Researcher: The target is an HK97 gp10 family phage protein from an uncultured Caudovirales phage.

Target sequence: MSMEFKIGFTAKTSLDQLKQVMAQVQKLPQEAYNHFKSITPIDTGNARSRTSLKSNKTIEADYPYAKRLDEGWSRQAPRGMIKPTEEFINKRIKQITGR

Starting binder: QKDKKEKLASLEGIFQKQVFKALMELYKDIGAKLISEAKSKKEKKEVLKEIDEKEDELEDLMDDLVDDKKLVKKEKKKLKKISKELKKMLKKKQ

The predicted pose of the binder on its target:
């Protein structure tokens, strides 16, 4: 009977949970960016195709009306894109961690 | 003239305020559970090893998500403080 290392079944499951959480968090920047694009209005000329995620950390827009769009100029995104994306990240991390 | 990209959102600040906080709370909870289940001296040594390994993994994840060196250093310092608290709990458990 081996007694060399004894981490209980619950403790091992919890370590596996933490590993899974970290893996999901690693994907969160791409998920947040996909959400940002999905709520960017489609009737405002190529806005979605002129958006990019730089270095997995910065969402950039290559069109001149991006700030107006983010201020709610379009009825398709009356709260813009930035605030809803921040809310998405907050909701997502609570789901991922169970907090 | 030349096109100039507009920076709309930096995810680094959101990660620091919300994501790292949640990760560190989960880490602390899991660490406390590991400590509560460790009975033998060998099991305590294994828990110490797991704490160190998971801290390193979380630091790497922080580096992957945030380029700002001052922000990352601040968050790593908080993480190291949690690890020290867990290790103190393990020593008190006997």

All structures and binding effects here are computed predictions, not measurements.

With this binder as the template, which way do E6->T, L11->M, Y27->Q and E57->I move binding?

Modeller: Downward, the predictions say. Binder position 6 loses its backbone hydrogen bond to target A61 and its salt bridge to K67, while position 57 loosens against target M22. Position 27 loses a marginal contact. These losses may outweigh M11's added packing against target I59 and I89.

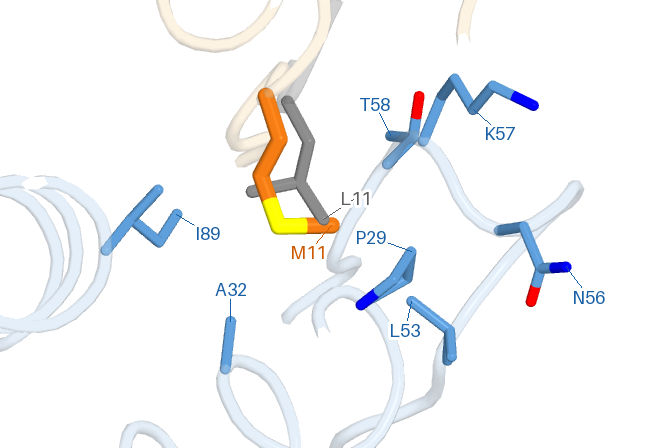
L11->M near target P29, K57 and I89, with the old side chain gray, the new orange and target residues blue. Here and below, any dashes link polar atoms that lie close in one sampled model; the text follows the consensus of the predictions, so the two can differ.

Researcher: Is Q18->N tolerated without loss of affinity?

Modeller: Yes, with predicted affinity unchanged. The shorter amide still meets target N90 and adds a hydrogen bond to it, without evident benefit. The template stays.

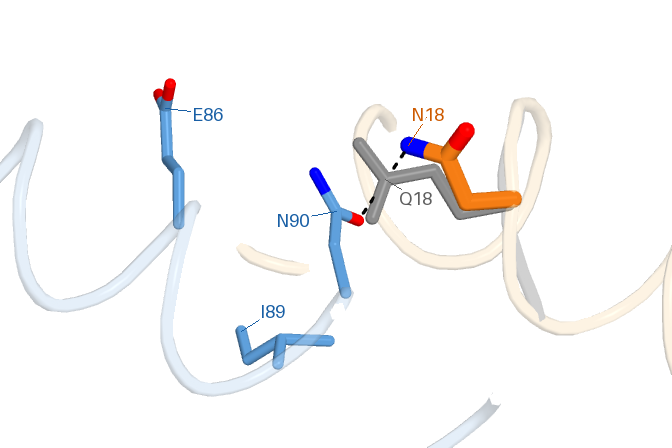
Q18->N near target E86, I89 and N90.

Researcher: Do I14->H, A22->L, I30->M and V66->Q reduce affinity?

Modeller: Yes, they reduce predicted affinity. H14 gives up isoleucine's packing against target E86 and I89, L22 trades target I93 for V21 and T97, and M30 trades target L18 for L15. Position 66 has little contact either way. Disturbed hydrophobic packing is plausible, but no single mutation can be blamed.

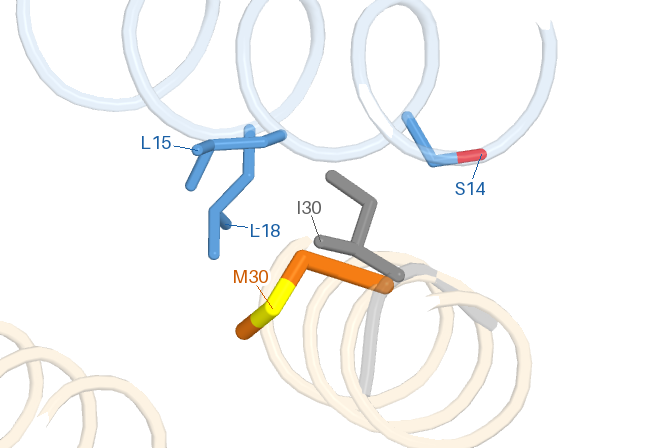
I30->M near target S14, L15 and L18, with the old binder overlaid on the new pose.

Researcher: Are K7->R, A22->T, E25->K and L26->S likely to hurt the interaction?

Modeller: Yes, they are expected to. R7 gains a salt bridge to target E60, and T22 reaches target T97. However, S26 swaps leucine's packing against target L18, V21 and T97 for a hydrogen bond to R99, and K25 puts positive charge beside that arginine. Lost packing and repulsion probably dominate.

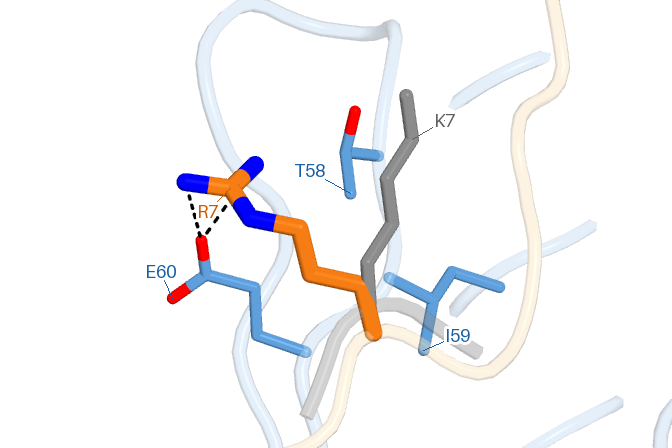
K7->R near target T58, I59 and E60.

Researcher: In what direction do S10->N, L26->Y, L61->Y and L65->Y move binding?

Modeller: Downward, as modelled. N10 stays peripheral, and Y26 and Y61 keep the leucines' partners, but Y65 leaves target P29 for Q26. Binder I30 and L34 also lose packing, suggesting that the bulky rings disturb how the helices sit.

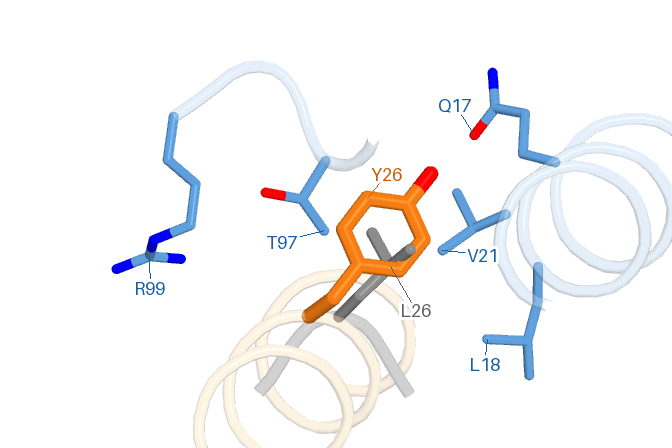
L26->Y near target L18, V21 and T97.

Researcher: Is E50->N tolerated?

Modeller: Yes, computed affinity holds level. Both side chains rest against target L15, so the charge appears dispensable.

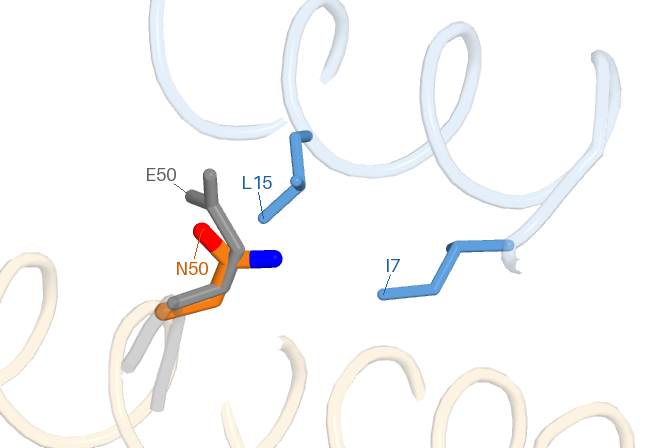
E50->N near target I7 and L15.

Researcher: Does I14->L reduce affinity?

Modeller: No, predicted affinity stays about the same. Leucine keeps contact with target E86 but loses I89, apparently at little cost. The starting binder remains the template.

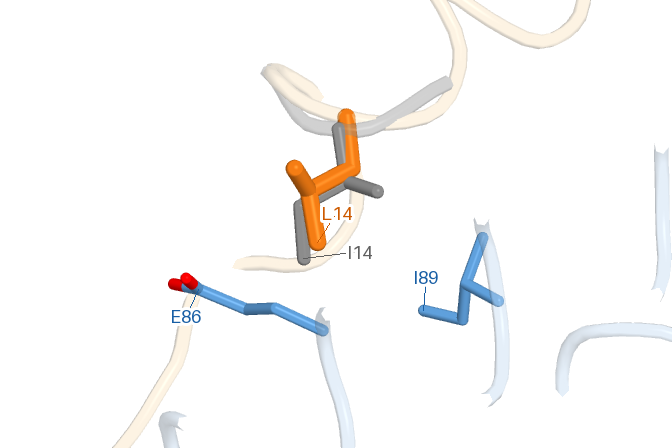
I14->L near target E86 and I89.

Researcher: Is A9->W likely to hurt the interaction?

Modeller: No, it is predicted to help. Alanine packs only against target I82. Tryptophan keeps the backbone hydrogen bond to target I59 and spreads across F36, I59, I82, T85 and E86. Its large ring probably fills a mostly hydrophobic space between the target's strand and helices. This variant becomes the template.

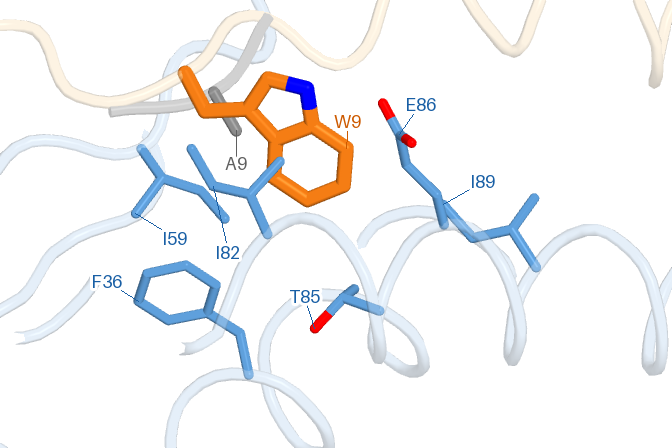
A9->W among target F36, I59, I82, T85 and E86.

Researcher: Which way, if any, do S10->A, L11->Y, E37->L and D67->G move binding?

Modeller: Predicted binding stays put. The pose shifts: A10 makes a backbone hydrogen bond to target I59, G67 makes one to target N56, and L37 adds contact with target A11. Y11 packs against target P29, I59 and I89 but loses the backbone bond to K57, and binder E6 loses its own to target A61. Gains and losses may cancel, and the template stays.

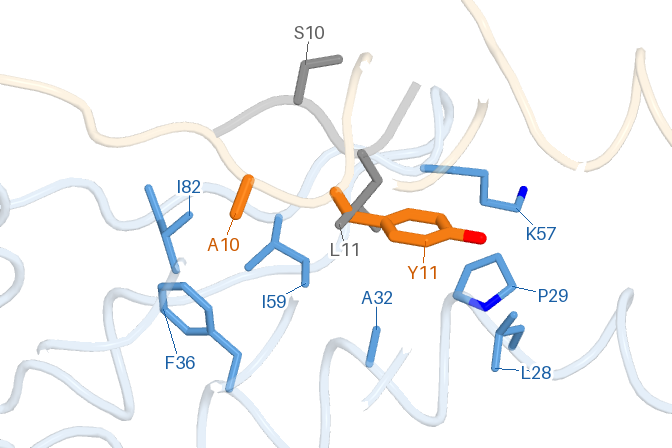
L11->Y and S10->A near target P29, F36, K57, I59 and I82.

Researcher: Are D3->H, A22->G, E43->M and L58->K tolerated without loss of affinity?

Modeller: No, predicted affinity falls. Contacts at binder positions 3 and 43 hardly change. G22 loses alanine's packing against target I93 and T97 and may destabilize its helix, while K58 brings charge against the target's hydrophobic L18 and M22. Either could contribute.

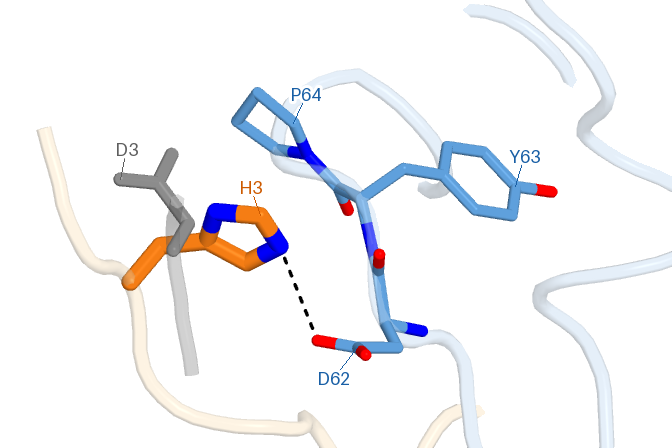
D3->H near target D62, Y63 and P64.

Researcher: Does D3->N reduce affinity?

Modeller: No, it leaves computed affinity as is. This binder loop residue leaves target P64 and only grazes D62, suggesting that the old contact matters little.

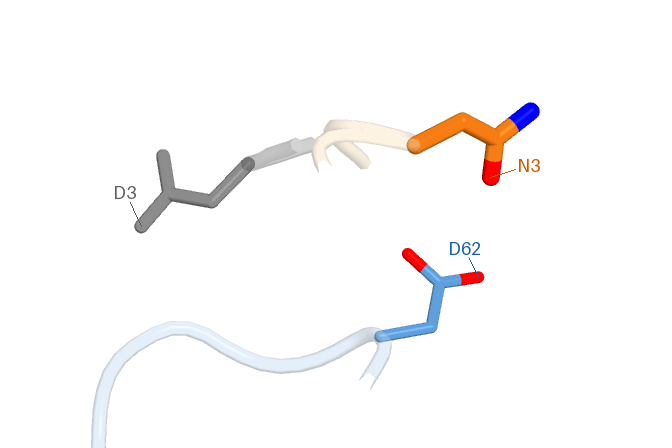
D3->N near target D62, with the old binder overlaid on the new pose.

Researcher: Is K33->I likely to hurt?

Modeller: No, the modelled interaction stays about the same. Both side chains merely brush target T10 and S14.

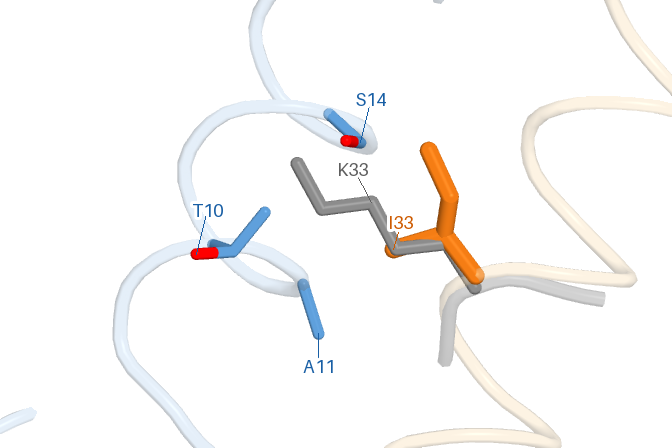
K33->I near target T10, A11 and S14.

Researcher: Where do K5->P, L8->V, E12->S and E43->Q take binding?

Modeller: In neither direction, by prediction. P5 moves from target D62 to E60, while binder S12 and Q43 remain peripheral. V8 meets target T58 but loses leucine's packing against F36, A66 and K67 and its backbone bond to I59. Binder E6 gains contacts, though these do not clearly explain the tolerance.

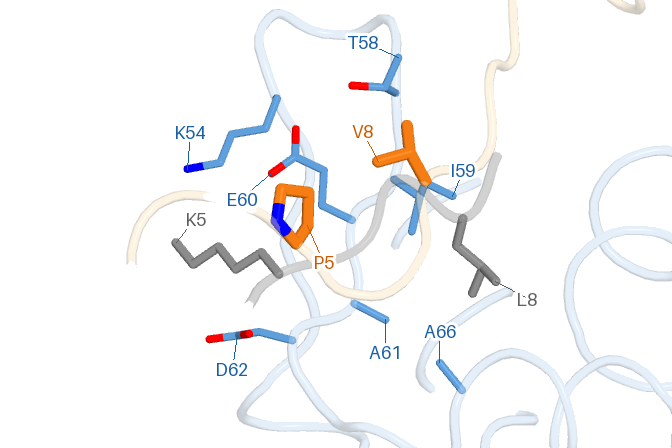
L8->V and K5->P near target T58, I59, E60 and D62.

Researcher: Are L11->M, F15->W, Y27->F and L34->F tolerated?

Modeller: No, affinity is predicted to drop. M11 adds packing around target L28, P29 and I89, and the new aromatics keep their predecessors' partners. However, binder W9 loses target F36 and T85, so the combination may unseat that tryptophan.

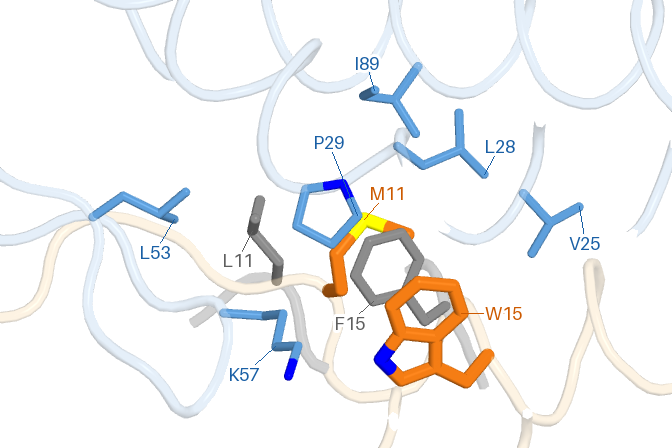
L11->M and F15->W near target L28, P29, K57 and I89.

Researcher: Does E57->Q reduce affinity?

Modeller: No, predicted affinity is unchanged. Either side chain lies against target M22, which apparently needs no charged partner. The template still carries only A9->W.

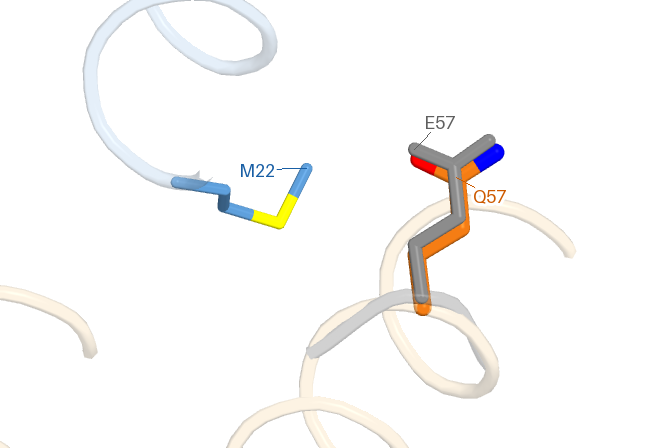
E57->Q beside target M22.

Researcher: Are L11->Y, V19->L, E46->Q and L65->F likely to hurt the interaction?

Modeller: No, they are predicted to help, and this variant becomes the template. Y11 keeps the backbone bond to target K57, adds a hydrogen bond to P29's backbone, and packs against P29, A32, K57, I59 and I89. L19 trades target L28 for V25 while keeping I93. Q46 gains target F5, and F65 extends from target P29 to V25 and Q26.

Fuller hydrophobic coverage may explain the gain. Tyrosine cannot take sole credit, since it also appears in an earlier variant with unchanged predicted binding.

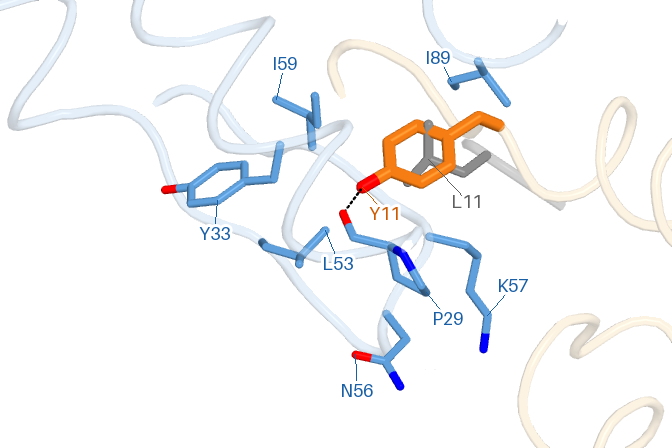
L11->Y near target P29, K57, I59 and I89.

Researcher: Which design is best overall?

Modeller: This template, carrying A9->W, L11->Y, V19->L, E46->Q and L65->F. It is predicted to bind better than the start, with a confidently modelled interface.

Final sequence: QKDKKEKLWSYEGIFQKQLFKALMELYKDIGAKLISEAKSKKEKKQVLKEIDEKEDELEDLMDDFVDDKKLVKKEKKKLKKISKELKKMLKKKQ

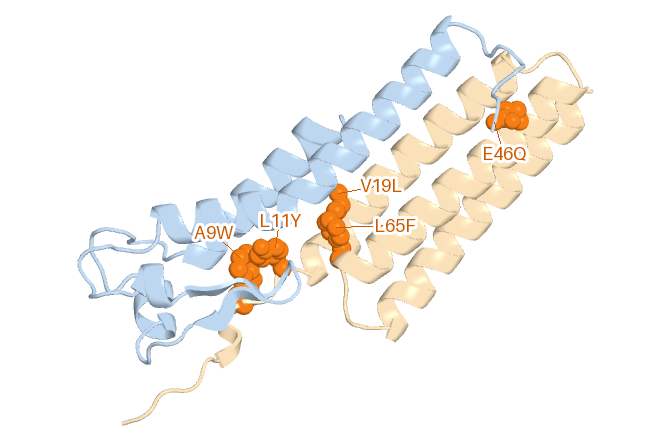
The final complex, with the target pale blue, the binder pale orange and side chains differing from the start as orange spheres.

Researcher: What does this target want from a binder?

Modeller: The predictions favor a binder strand and loop, positions 6 to 11, pairing with the backbone of target K57, I59 and A61. Tryptophan at binder position 9, against target F36 and I82, is the only gain traced to a single mutation. Binder Y11, L19, Q46 and F65 are favored as a group.

Along the binder's helices, they favor aliphatic residues at 26, 30, 58 and 61, facing target L18, V21, M22 and V25, with isoleucine or leucine at 14 and alanine at 22. Binder positions 3, 18, 33, 50 and 57 tolerate the single mutations tried.

The warnings all come from combined mutations, so they are tentative: avoid small polar or charged replacements for the binder's helical leucines, several tyrosines in their place, glycine at 22, positive charge beside target R99, and changes that pull binder W9 away from target F36.